A nanobody and its mutants against Thermotoga maritima glucokinase

The starting design was a 123-residue nanobody (VHH) that sat with all three CDR loops against a patch of helices and loops on glucokinase (glk) from Thermotoga maritima. All structures and binding changes described here were predicted computationally, and none was confirmed by measurement.

Target sequence: MPKLKLIGVDLGGTTFSVGLVSEDGKILKKVTRDTLVENGKEDVIRRIAETILEVSDGEEAPYVGIGSPGSIDRENGIVRFSPNFPDWHNVPLTDELAKRTGKKVFLENDANAFVLGEKWFGAGRGHDHIVALTLGTGIGGGVVTHGYLLTGRDGIGAELGHVVVEPNGPMCNCGTRGCLEAVASATAIRRFLREGYKKYHSSLVYKLAGSPEKADAKHLFDAARQGDRFALMIRDRVVDALARAVAGYIHIFNPEIVIIGGGISRAGEILFGPLREKVVDYIMPSFVGTYEVVASPLVEDAGILGAASIIKERIGG

Starting design: EVQLVESGGGLVQPGGSLRLSCAASGFEFRWYYMYWVRQAPGKGLEWVSEISMDSGYTEYPDSVKGRFTISRDNAKNTLYLQMNSLRPEDTAVYYCAREEKDWETGDYTFDVRGQGTLVTVSS

The two are predicted to dock like this:
């Protein structure tokens, strides 16, 4: 029996990527294009379809998984709306791509695709109870419980980045204050570093970055490893926020594993060591030893692998 | 709810001293830059002092530098202002504030929440 190849589409507001993926999660071919949202939804859909056909030319790949930002109707393959695509209102994305490609297309939210990628190809393999976070510009999250993606009543569940971890804390783009995203995202870290420059301009963070405008999470964690006091203070705020959120997820979902991805997760033990310790401060004693907290192994290809994993989830294996 | 409750004001003679306190609640005090500001009768708010999260940075305008000292105790969620060598022009209502960023403009403002504490310096 020939092994089927999977097509994963990682749809973003700035770029989209299409990958041809083996059943065991190896990316065989990848093409990235500018999304060009300003050209209109028909142009975007056409360009995605053309790229799917380019990537799968000469291959037996009858299925496509697509991860999209925003609110989706996964049953009908519709993107209801997304901040990344202002003109998109109830776009029948899977039907439109199926017409142009002749393939069966499945749609999932990009954060949910991330946890599916971990389930099928990453640190979640062999686990039926998974919590996953991606720490990027924002914070996305997803939950697998009893082996199945948790979606909620209206398909919008598991907004893990928007639990409140700092009452009356920093404003979040969602319109509330103190969300995990407002404290622990790459955007939040950049903001804290810019805010701190007047008072902490001698910090190693700014020497490593070259200016407060260029200071980011990498510079923060590099400086923290070297014992920089300001970097450690900001790292501690991020760790405390993550620990409060993760403790909540542990209590609610009783997961076997909590997987943290995105660019910030590359920090390694300067982040994960204190995080594992701090989580214990916020959980009931009965949960100690029941979970692991790990970095995602799915590095820069997590989007394509997450999208491809939608196929495995929908057709079983 | 963010609460900032100032205390320690009173009537004092020129050259005297007072210590103001600000009890903070409803937010994670240790993560915020904190300020003292004051409002003299008929005037606008005037910045008096600022302090960083770890107390490693403090700053004062020339009008109070050398006479006033800001401090904080993060374990007690309390901000302090020690005022020495007081002058009649220091008469004002004193407020503590946390740094607040206007989400839409990106500009920083003082988040004044309490009723303040009145300091009167008079013979």

Residues are numbered sequentially along each chain, not by an antibody scheme. In CDR1, Glu28 and Arg30 formed salt bridges with target Arg244 and Asp240, respectively, and Trp31 rested on target Asp236 and Arg237. Binder Tyr33 and CDR2 gathered around target Lys199 and Tyr200, with CDR2 extending to target Lys198, Arg229 and Met233. In CDR3, Glu100 paired with target Arg177, Trp103 lay against target Met171 and Asn173, and Tyr108 met target Glu195. Binder Val2, Gly26 and Arg98 contacted target Asn168.

For binding to the target, Trp103→Val in CDR3 was predicted to be neutral. Valine kept the contact with target Met171 and gave up the one with Asn173, suggesting that a smaller hydrophobic side chain sufficed on this loop. The starting design remained the running best.

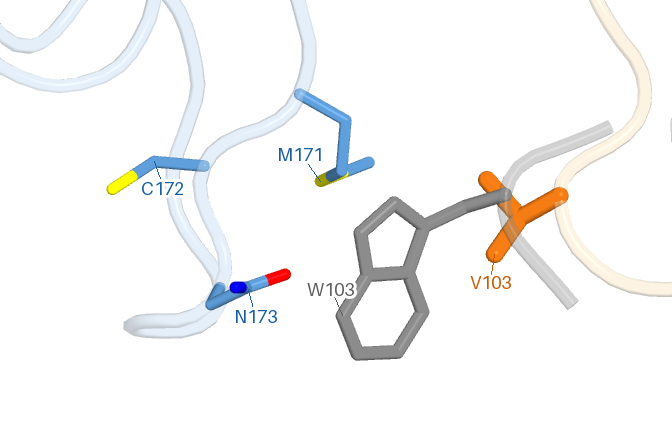
Trp103→Val near target Met171, Cys172 and Asn173, with the old side chain in gray, the new one in orange and target residues in blue. Each close-up shows one of several predicted models, with close polar atoms joined by dashes; the description keeps to bonds found in a majority of the models.

Ser52→Val in CDR2 gave what was likely a far poorer binder than the running best. Serine had touched target Lys199 and Tyr200 and hydrogen-bonded to the latter, whereas the mutant could not be placed reliably and was dropped. A branched, nonpolar side chain may have crowded this spot.

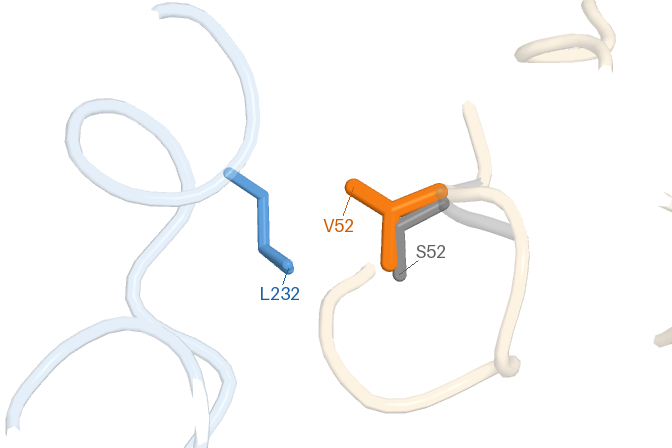
Ser52→Val with target Leu232, the old binder overlaid on the new pose.

When Trp103→Glu was introduced, the computed verdict was severe impairment. No dependable binding mode emerged, and the mutation was discarded. Since valine had been tolerated, the likelier cause was a charge beside the nonpolar target Met171, rather than loss of the large ring.

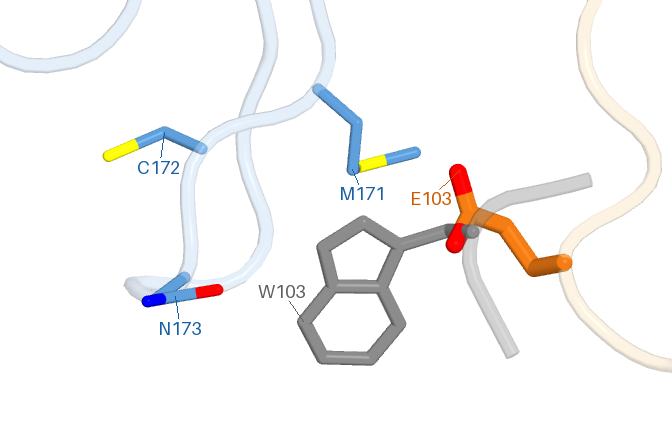
Trp103→Glu near target Met171, Cys172 and Asn173.

Arg30→Ile + Trp103→Asn was examined next, and predicted binding was greatly diminished. The pair removed the charge that bridged to target Asp240 and made the residue facing target Met171 polar. With the mutant's placement uncertain, the loss could not be assigned to either mutation, and neither was kept.

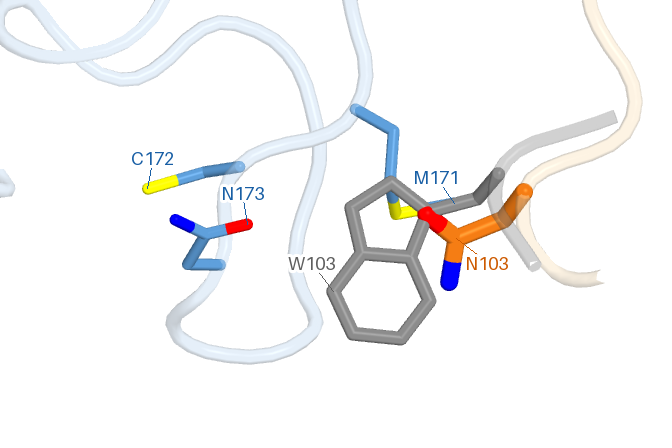
Trp103→Asn near target Met171, Cys172 and Asn173.

With Tyr33→Asp in CDR1, the modelled binder appeared to bind the target more tightly. Tyrosine had simply leaned on target Lys199 and Tyr200; aspartate stayed against Lys199, formed a salt bridge with it and hydrogen-bonded to Tyr200. Binder Glu99 also paired with that lysine and binder Met53 settled against Tyr200, while binder Ser52 and Asp54 lost their hydrogen bonds to it. A carboxylate probably suited the neighboring amine and hydroxyl better than a ring had. This mutant became the running best.

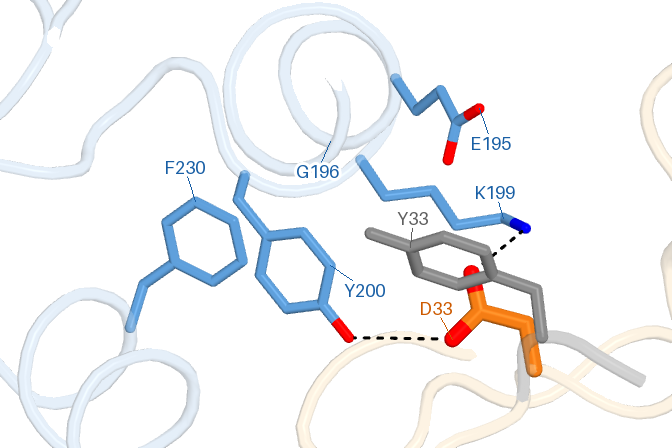
Tyr33→Asp among target residues including Glu195, Lys199 and Tyr200.

Predicted binding under Glu28→Asn + Trp31→Gln was badly impaired. These CDR1 mutations removed both the charge paired with target Arg244 and the ring covering target Asp236 and Arg237. No credible complex was obtained, their effects could not be separated, and both were set aside.

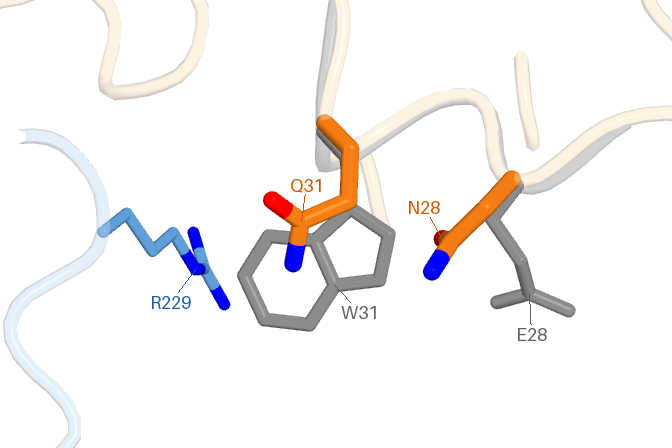
Glu28→Asn + Trp31→Gln with target Arg229, the old binder overlaid on the new pose.

For binding to the target, Tyr57→Asp + Glu100→Asn was computed to be detrimental. In CDR2, position 57 traded its contact with target Lys199 for a salt bridge to Arg229. In CDR3, position 100 let go of target Arg177, which paired with binder Asp102 instead. Binder Trp31 and Gly106 gained contacts, but Ser52 and Met53 lost their hold on target Tyr200. The losses around Lys199 and Tyr200 may have outweighed the gains, and the pair was not retained.

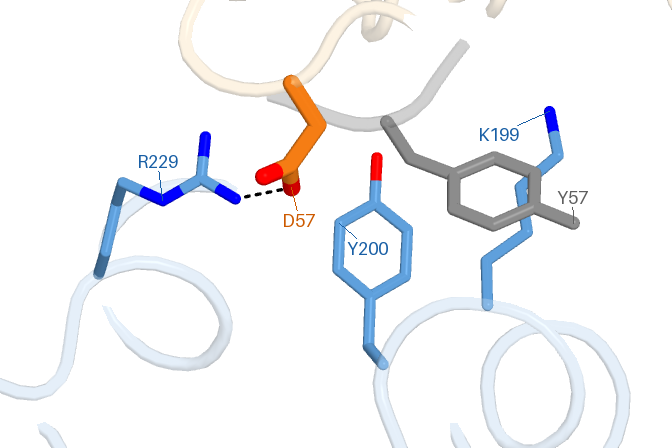
Tyr57→Asp near target Lys199, Tyr200 and Arg229.

Glu28→Ile + Asp107→Glu gave a binder expected to be slightly better than the running best. Ile28 exchanged the salt bridge with target Arg244 for packing against Glu166 and Pro167 in a target loop, while CDR3 position 107 made no lasting contact before or after. Binder Met53 lost its contacts with target Tyr200. Nonpolar packing plausibly compensated for the lost ion pair, but neither mutation was tested alone. Both were carried forward.

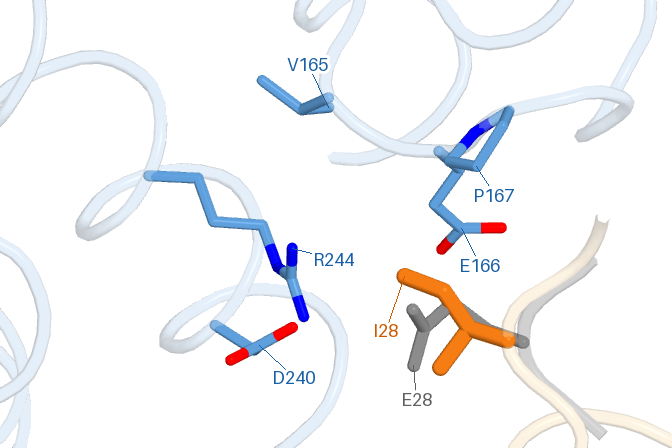
Glu28→Ile among target residues including Glu166, Pro167 and Arg244.

When Trp31→Met was introduced, the predicted verdict was a large impairment. Tryptophan had spanned target Asp236, Arg237 and Asp240, and without it the binder found no well-defined position. A flexible hydrophobic chain apparently could not replace the broad, flat ring on this helix, so Trp31 stayed.

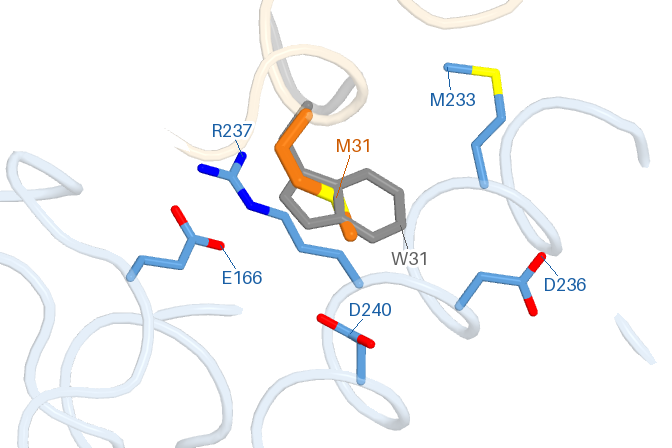
Trp31→Met among target residues including Asp236, Arg237 and Asp240.

Arg30→Met was then examined, and computed binding was essentially unaffected. Methionine made no stable target contact, so the salt bridge to target Asp240 vanished along with the positive charge close to target Arg244. These effects may have offset each other, perhaps helped by new polar contacts from binder Trp31, Glu50 and Trp103. The running best was unchanged.

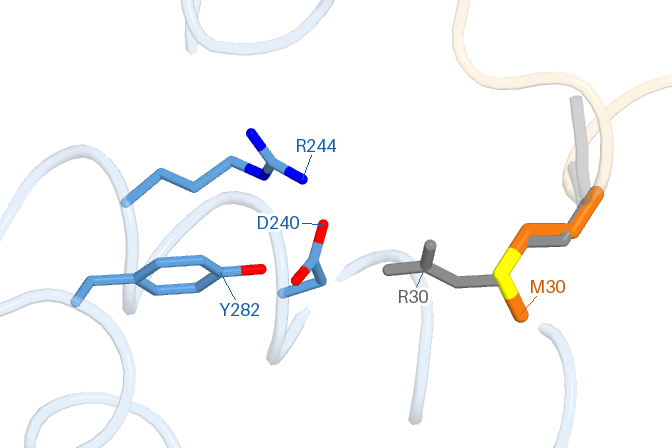
Arg30→Met near target Asp240, Arg244 and Tyr282.

With Lys101→His in CDR3, the binder was predicted to hold the target more tightly. Lysine had both packed against target Glu195 and formed a salt bridge with it, whereas histidine kept only the packing. The contacts did not explain the gain. This mutant became the running best.

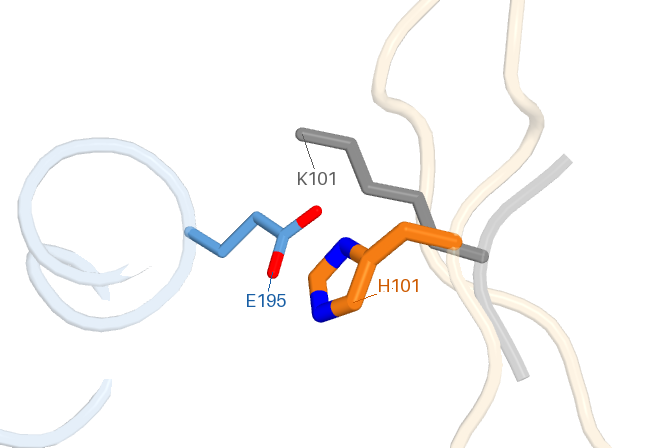
Lys101→His beside target Glu195.

Modelled binding under Trp31→Glu + Trp103→Met was severely impaired. Both rings, one on the target helix bearing Asp236, Arg237 and Asp240 and the other on target Met171 and Asn173, were gone, and the complex could not be modelled with confidence. The earlier single mutants pointed toward position 31, where glutamate would also face two aspartates, but this pair did not isolate it. Neither mutation was kept.

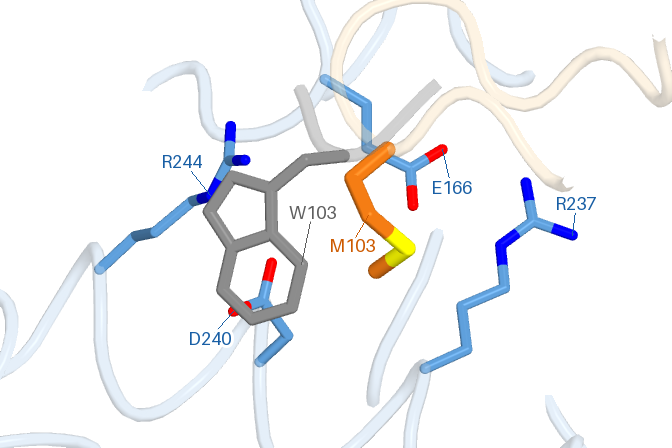
Trp103→Met with target Glu166, Arg237, Asp240 and Arg244, the old binder overlaid on the new pose.

For binding to the target, Tyr57→Glu was predicted to be neutral. Tyrosine had rested on target Lys199, while glutamate only grazed Lys199 and Tyr200. Elsewhere, binder Arg30 disengaged from target Asp240 and Arg244, and binder Asp54 stopped packing against target Arg229. The ring seemed dispensable, but the added charge formed no salt bridge, and the running best stood.

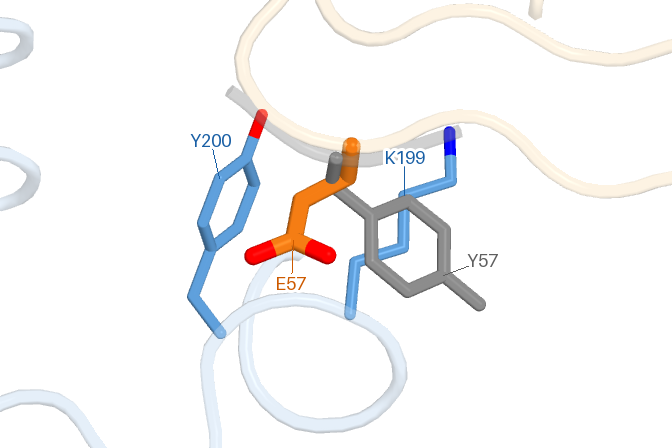
Tyr57→Glu near target Lys199 and Tyr200.

Trp31→Asp gave a binder expected to be far poorer than the running best. Tryptophan had covered target Asp236, Arg237 and Asp240, with a backbone hydrogen bond to Arg237; the mutant had no trustworthy placement and was dropped. Loss of the ring was the probable cause, perhaps compounded by repulsion from the target aspartates.

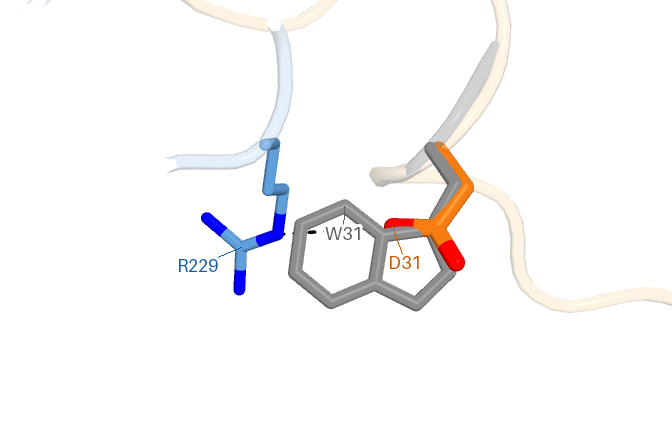
Trp31→Asp with target Arg229, the old binder overlaid on the new pose.

The best design of the series carried Glu28→Ile + Tyr33→Asp + Lys101→His + Asp107→Glu. It was predicted to bind far better than the starting design, and its interface was modelled with confidence.

Final design: EVQLVESGGGLVQPGGSLRLSCAASGFIFRWYDMYWVRQAPGKGLEWVSEISMDSGYTEYPDSVKGRFTISRDNAKNTLYLQMNSLRPEDTAVYYCAREEHDWETGEYTFDVRGQGTLVTVSS

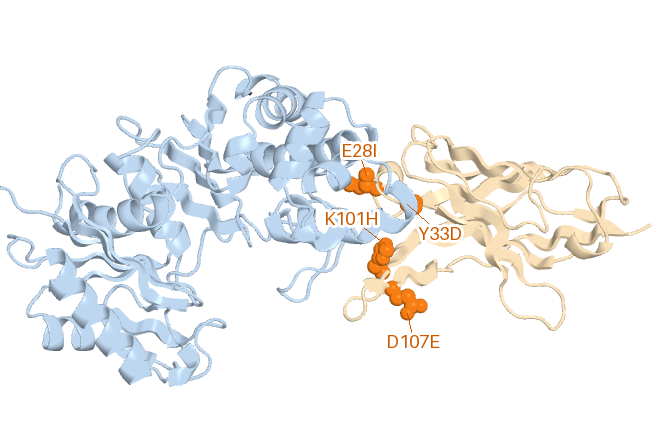
The whole final complex, with the target in pale blue, the binder in pale orange and side chains that differ from the start as orange spheres.

Overall, the predictions favored a binder that laid Trp31 across target Asp236, Arg237 and Asp240 and surrounded target Lys199 with the acidic side chains of Asp33, Glu50 and Glu99, with Asp33 also hydrogen-bonding to target Tyr200. They favored a small serine at binder position 52, a hydrophobic residue (tryptophan or valine) at 103 against target Met171, and histidine over lysine at 101 beside target Glu195. Ile28 against target Glu166 and Pro167 had weaker support, from a slight gain shared with Glu107, while binder Arg30 and Tyr57 each tolerated the single substitution tried. The predictions argued against replacing Trp31, even with methionine, and against valine at 52, glutamate at 103, or Asp57 combined with Asn100. They did not favor salt bridges for their own sake, since those at binder positions 28, 30 and 101 could be given up without a net predicted cost.